User: My target is a DUF1476 domain-containing protein from Alphaproteobacteria, possibly just one domain of it.

Target sequence: MSVVATMNSKRATDEVRHANDELEHFYLEAKRNKKIANWAAKKLGLDKKEYFLELISADLTSAGPKPVIDRILNDFAKAGLEISEEKVWEKLREFESEILGEMLQAQAKQTKAEMKAKEKKDKKKKKK

Starting minibinder: VSERREEIMRMMRRQRYRFYYYLEFLRELLKDAGTEKEREKIQKLIRRLRREFEALQALRAYFQSSAEEQ

Predicted structure:
């Protein structure tokens, strides 16, 4: 299986996402980290903005989501919350999927608007 | 070679936008800070984030310069 053939089969699925790839995909990690910070803050009874500030500090220590996950788990343990590492990873993946779904919906809405504008333009030309 | 270069540039762009998002959040949070202790905590993190952003930009410039010589 060549890289071109693999990309072609994924291309049919990804065309709705293509228009926003540059911006929305680049923000994915930060948006995901904000969502999980808000979720963890709610469990801990903490201010969401203050907790996100703490998780930003953790995120800067090393690459990947591990530092953020570890900070949340430590805070849960200190608060006496029995929330497993597996559950925290599950929530991270849920938030990632939610953000990707929002991006796909925005792309579909933009595509519909562009098609409607094009259709109006074609109707004007045809009447003339 | 060009595929690896594109992957590295994409990774750097992803990190840049992550830092930009955090900077915007911290700047808004600073506007609402009510105590000097809160302001200092936020400002310290902004300074750290700016240092990381500047290091990333320097690395990007170095990488672009080396690639052009190839």
């Amino acid at each position: 299986m060549s890289v071109v053939a693999t990309m072609n089969s994924k291309r049919a699925t990804d065309e709705v996402r293509h228009a926003n790839d540059e911006l929305e995909h680049f923000y994915l990690e930060a948006k995901r980290n904000k969502k999980i910070a808000n979720w963890a803050a709610k469990k801990l009874g903490l201010d969401k903005k203050e907790y996100f500030l703490e998780l930003i500090s953790a995120d800067l220590t090393s690459a990947g989501p591990k530092p953020v996950i570890d900070r949340i788990l430590n805070d849960f343990a200190k608060a006496g919350l029995e929330i497993s590492e597996e559950k925290v990873w599950e929530k991270l993946r849920e938030f990632e999927s939610e953000i990707l779904g929002e991006m796909l919906q925005a792309q579909a809405k933009q595509t519909k608007a562009e098609m409607k504008a094009k259709e109006k333009k074609d109707k004007k030309k045809k009447k003339k | 070679v060009s595929e690896r270069r594109e992957e590295i540039m994409r990774m750097m762009r992803r990190q840049r936008y992550r830092f930009y998002y955090y900077l915007e959040f911290l700047r808004e949070l600073l506007k609402d800070a009510g105590t000097e202790k809160e302001r200092e905590k936020i400002q310290k993190l902004i300074r750290r984030l700016r240092r990381e952003f500047e290091a990333l930009q320097a690395l990007r410039a170095y990488f672009q310069s080396s690639a052009e010589e190839q």

Where is the site?

Advisor: It lies mostly on target helices, within residues 20 to 63, and mixes hydrophobic and charged side chains. Every structure and binding effect here is predicted by computation, not measured. Mutations are in the binder, and each trial is compared with the reference, the best design so far.

User: The first trial changes arginine 14 to leucine. In binder helix 1, the arginine rests against target Phe26. What happens?

Advisor: This is predicted to impair binding. No reliable placement emerges, so the cause is uncertain, though leucine may suit the nearby acidic residues less well.

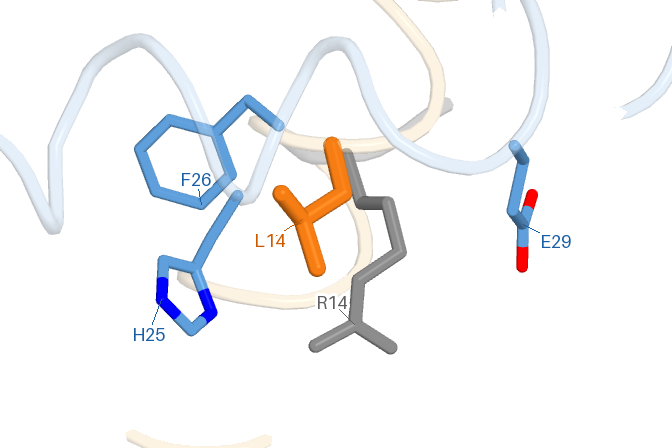
Arginine 14 to leucine, overlaid on the earlier pose near target His25, Phe26 and Glu29, with the old side chain gray, the new orange and target residues blue. Throughout, dashed lines are the polar contacts of just the one model drawn; the text goes by what most predictions agree on, which may be fewer bonds.

User: What about leucine 49 to isoleucine, in helix 2, where it touches target Leu60?

Advisor: Affinity is expected to be greatly enhanced, and this becomes the reference. Isoleucine also touches Leu60, while binder Arg14 leaves target Phe26. The branching may fit better, but the contacts don't explain so large a gain.

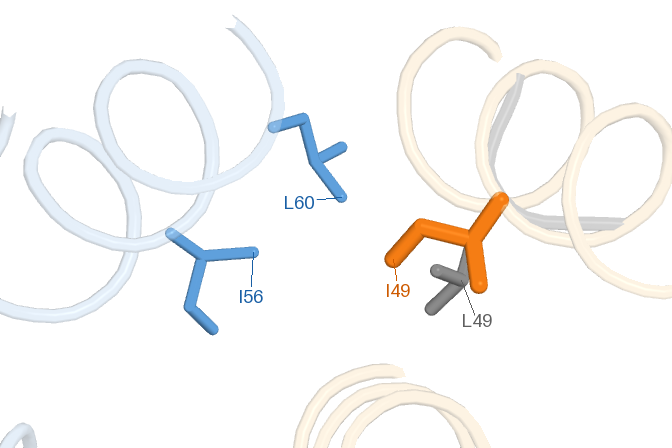
Leucine 49 to isoleucine beside target Ile56 and Leu60, with the old binder overlaid on the new pose.

User: Binder Arg13 only grazes target Phe26. How does arginine 13 to glutamine fare?

Advisor: It is predicted to impair binding, even though binder Gln13 and Arg14 both settle against Phe26. Losing a positive charge near an acidic stretch of the target may outweigh that contact.

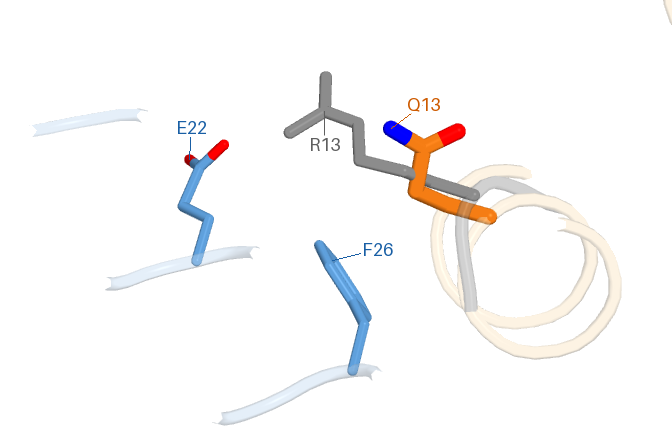
Arginine 13 to glutamine, with target Glu22 and Phe26.

User: Next is phenylalanine 25 to tyrosine, in helix 1. The ring lies against target Lys49, Phe52 and Ile56.

Advisor: The mutation is predicted to improve binding and is carried forward. Tyrosine keeps Phe52 and Ile56 but leaves Lys49. Binder Met11 reaches target Ala63, and binder Arg18 hydrogen-bonds to the backbone of target Ser62, although binder Tyr21 loses some contact. The benefit may come from this resettling of the helix.

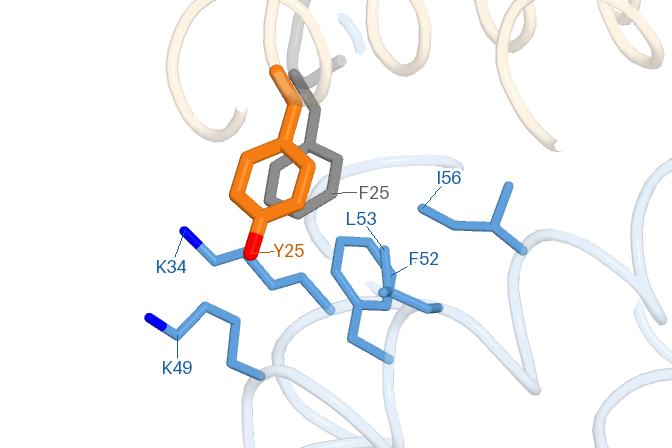
Phenylalanine 25 to tyrosine among target Lys34, Lys49, Phe52, Leu53 and Ile56.

User: And tyrosine 25 to aspartate, at that same contact with target Phe52 and Ile56?

Advisor: Expect a sharp reduction in affinity, with no dependable bound structure. A short, charged side chain probably cannot cover this hydrophobic patch as either ring does.

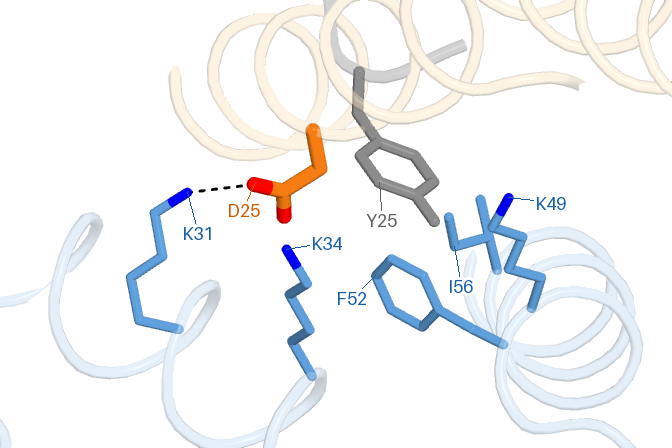
Tyrosine 25 to aspartate, with target Lys31, Lys34, Lys49, Phe52 and Ile56.

User: This trial pairs tyrosine 17 to phenylalanine with arginine 48 to glutamine. The tyrosine touches target Tyr27. The arginine touches target Leu60 and hydrogen-bonds to the backbone of target Ser57.

Advisor: Together they are expected to enhance affinity, and both enter the reference. Phenylalanine meets target Glu24, His25 and Tyr27, while glutamine keeps Leu60 without the hydrogen bond. Binder Arg13 also gains a salt bridge to target Asp21. Broader ring contact may help, but neither mutation can be credited separately.

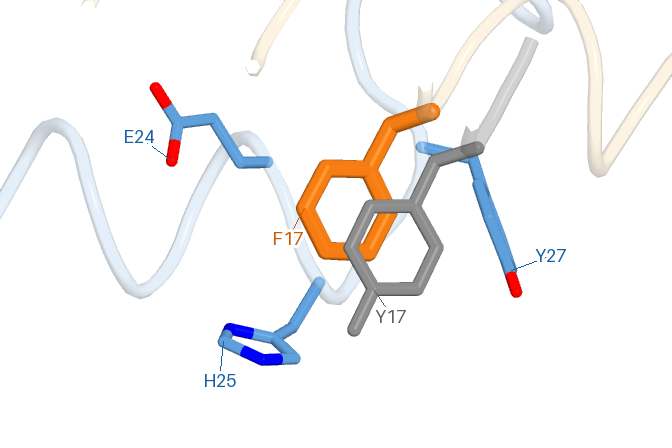
Tyrosine 17 to phenylalanine, with target Glu24, His25 and Tyr27.

User: What of isoleucine 49 to alanine with glutamate 54 to alanine? The isoleucine contacts target Leu60, and the binder's glutamate has no lasting partner on the target.

Advisor: Binding is predicted to be severely impaired, and the binder's position becomes uncertain. Lost hydrophobic bulk beside Leu60 is a plausible cause, though the glutamate could matter to the binder's own fold.

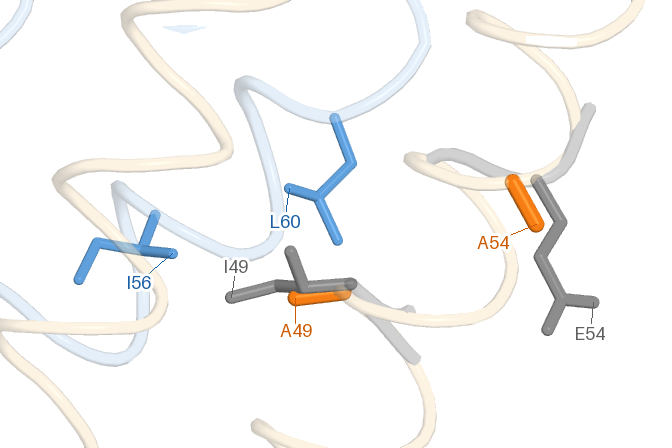
Isoleucine 49 to alanine and glutamate 54 to alanine, overlaid on the earlier pose, with target Ile56 and Leu60.

User: Now glutamine 15 to isoleucine with phenylalanine 17 to asparagine. The glutamine hydrogen-bonds to target Leu60's backbone, and the ring meets target Glu24, His25 and Tyr27.

Advisor: The pair is expected to reduce affinity. Isoleucine touches target Ala63, asparagine moves to target Phe26, and binder Arg13 loses its bridge to target Asp21. Giving up either the hydrogen bond or the ring could be responsible.

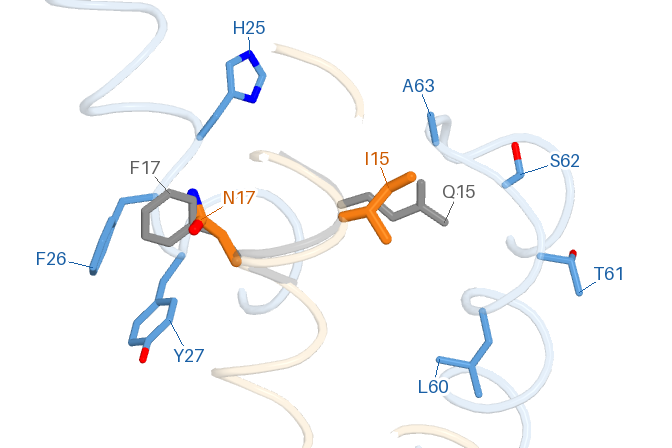
Glutamine 15 to isoleucine and phenylalanine 17 to asparagine, with target His25 to Tyr27 and Leu60 to Ala63.

User: Consider arginine 18 to tryptophan with tyrosine 21 to phenylalanine. The arginine forms salt bridges with target Glu29 and Asp59 and hydrogen-bonds to the backbone of target Ser62 and Ala63. The tyrosine touches target Tyr27, Ala30 and Lys31.

Advisor: These are predicted to impair binding heavily, leaving no trustworthy arrangement. Tryptophan cannot make those salt bridges, which seems the likelier cause, but the missing tyrosine hydroxyl may contribute.

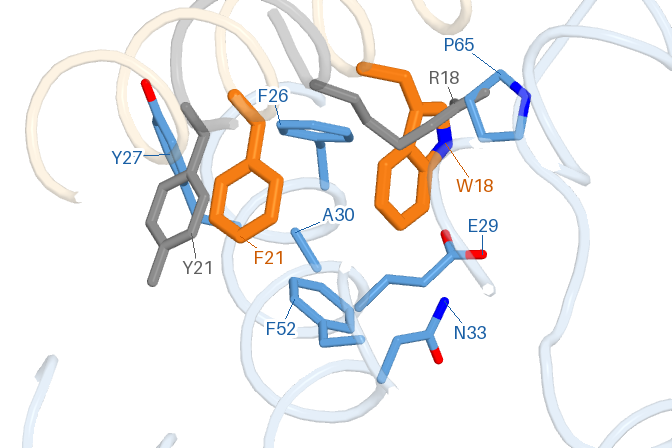
Arginine 18 to tryptophan and tyrosine 21 to phenylalanine, with target residues including Tyr27, Glu29, Ala30 and Phe52.

User: How about tyrosine 22 to tryptophan? It sits against target Ala30, Phe52 and Ile56 and hydrogen-bonds to target Asn33 and Asp59.

Advisor: A large reduction in affinity is expected, and the complex cannot be modelled with confidence. The pocket probably suits tyrosine's size and hydroxyl, whereas tryptophan is bulkier and holds its polar group elsewhere.

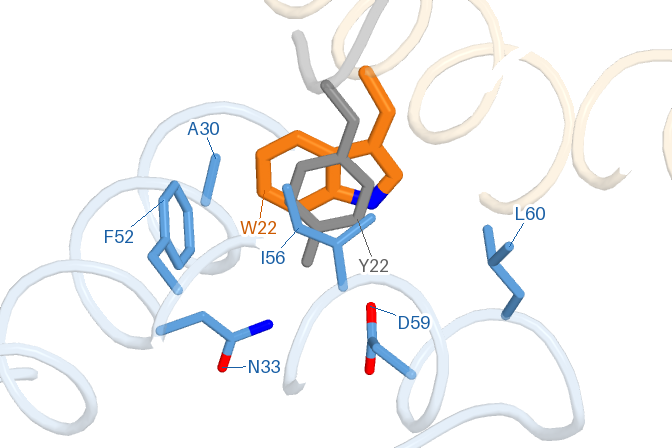
Tyrosine 22 to tryptophan among target Ala30, Asn33, Phe52, Ile56, Asp59 and Leu60.

User: Suppose tyrosine 22 to tryptophan, in that pocket, comes with phenylalanine 19 to leucine, whose ring touches target Leu60.

Advisor: This too is predicted to impair binding greatly, again without a reliable placement. The tryptophan already does that alone, so leucine evidently offers no rescue.

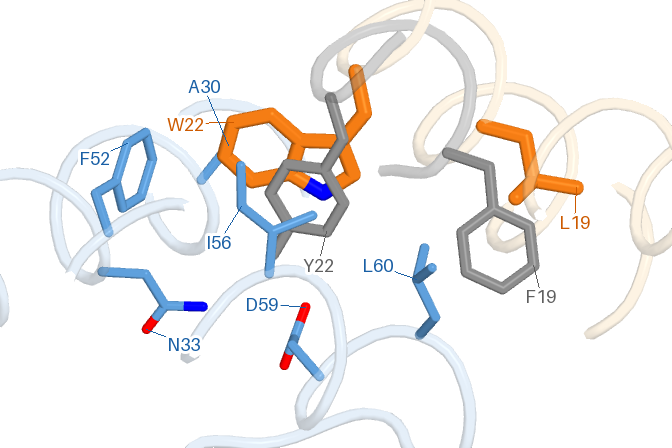
Tyrosine 22 to tryptophan and phenylalanine 19 to leucine, with target Ala30, Asn33, Phe52, Ile56, Asp59 and Leu60.

User: And phenylalanine 19 to leucine by itself, against target Leu60?

Advisor: Affinity is expected to be much reduced. The new leucine scarcely reaches Leu60, and binder Met11, Arg13 and Arg18 lose their links to target Ala63, Asp21 and Ser62, respectively. The larger ring seems to steady the whole helix.

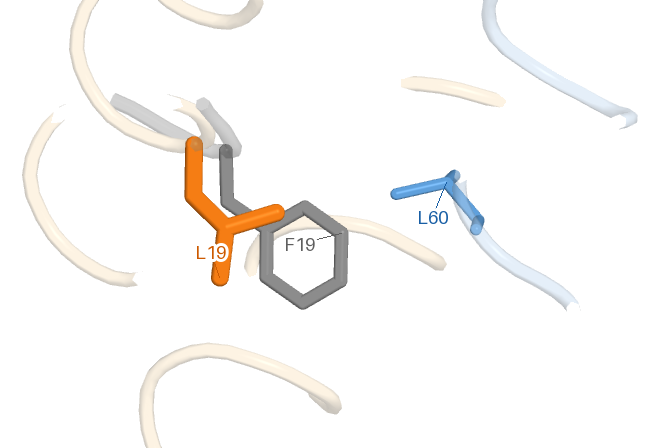
Phenylalanine 19 to leucine beside target Leu60.

User: Another trial combines glutamine 15 to glutamate with lysine 41 to methionine. The glutamine bonds to target Leu60's backbone. The lysine, in helix 2, touches target Leu53 and forms salt bridges with target Glu50 and Glu54.

Advisor: The combination is predicted to impair binding. Glutamate loses the hydrogen bond and brings negative charge near target Glu29, while methionine keeps Leu53 but not the bridges. Either change could be costly against this acidic surface.

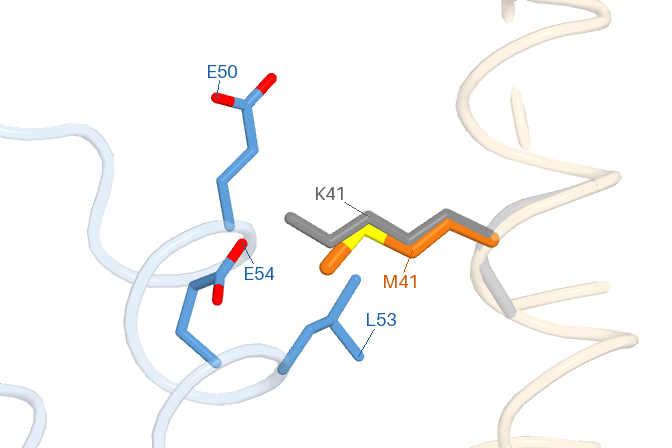
Lysine 41 to methionine near target Glu50, Leu53 and Glu54, with the old binder overlaid on the new pose.

User: What does glutamine 15 to asparagine do at that hydrogen bond with target Leu60?

Advisor: It is expected to reduce affinity sharply. Asparagine loses the bond and only brushes target Ala63, and binder Arg18 trades the backbone of target Ser62 for that of Asp59. Since isoleucine and glutamate also lack the bond, this position probably needs both glutamine's reach and its hydrogen-donating amide.

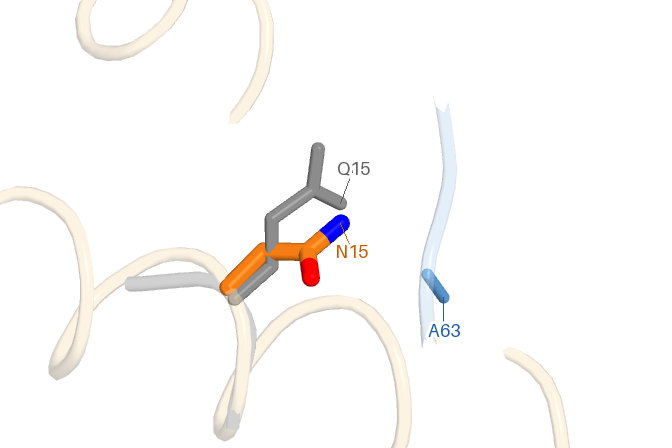
Glutamine 15 to asparagine near target Ala63, with the old binder overlaid on the new pose.

User: Take glutamate 3 to asparagine with tyrosine 21 to methionine. The glutamate makes no persistent target contact, and the tyrosine lies against target Tyr27, Ala30 and Lys31.

Advisor: Here binding is predicted to be strongly impaired. The binder shifts, with methionine meeting target Leu23 and Phe26 instead, while the asparagine stays clear of the target. The ring may hold the helix in register, although this trial doesn't isolate it.

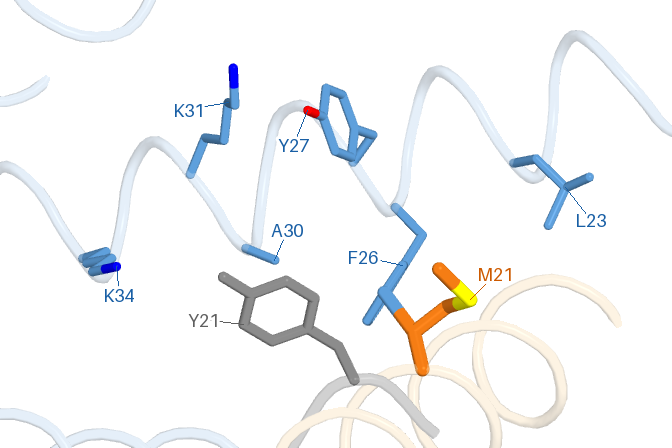
Tyrosine 21 to methionine, with target Leu23, Phe26, Tyr27, Ala30, Lys31 and Lys34.

User: What about arginine 10 to alanine? The arginine just skims target Glu24.

Advisor: Predicted binding is essentially unchanged, and the reference stays. Alanine has no stable target contact. Binder Arg13 loses its bridge to target Asp21 while binder Arg14 gains one to target Glu29, perhaps an even trade.

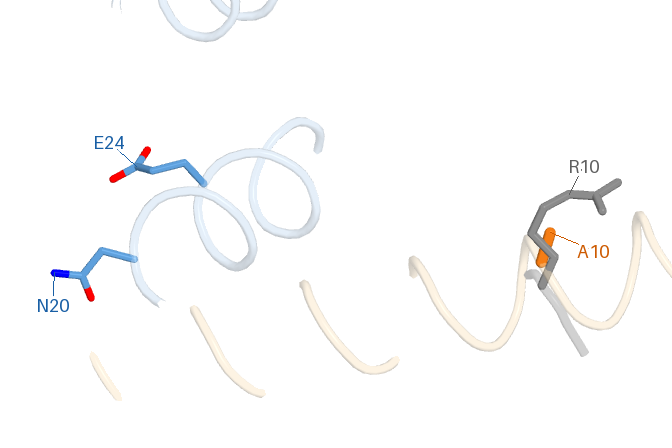
Arginine 10 to alanine, with target Asn20 and Glu24.

User: Which design is best overall?

Advisor: The one carrying leucine 49 to isoleucine, phenylalanine 25 to tyrosine, tyrosine 17 to phenylalanine and arginine 48 to glutamine. It is predicted to improve binding greatly over the start, with a confidently modelled interface.

Final sequence: VSERREEIMRMMRRQRFRFYYYLEYLRELLKDAGTEKEREKIQKLIRQIRREFEALQALRAYFQSSAEEQ

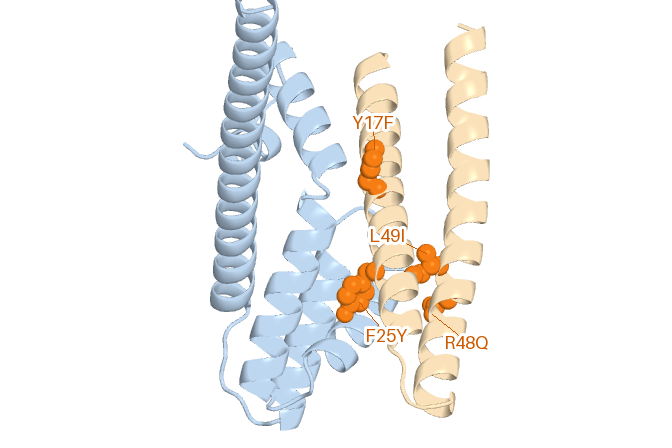
The final complex, with the target pale blue, the binder pale orange and side chains that differ from the start as orange spheres.

User: So what does this target want from a binder?

Advisor: The predictions favor an aromatic face on binder helix 1: Tyr22 in the pocket by target Asn33 and Asp59, Tyr25 over target Phe52 and Ile56, and probably rings at binder positions 17 and 21 beside target Tyr27. Around target Leu60, they favor binder Phe19 and Ile49 for hydrophobic contact and Gln15 for the backbone hydrogen bond.

Positive charge appears to suit the target's acidic residues. That supports binder Arg13 and Arg14 and, on evidence from paired mutations only, Arg18 and Lys41. Binder Arg10 seems dispensable. The predictions argue against shrinking the binder's hydrophobic anchors, shortening Gln15, enlarging Tyr22 or putting an acid at position 25.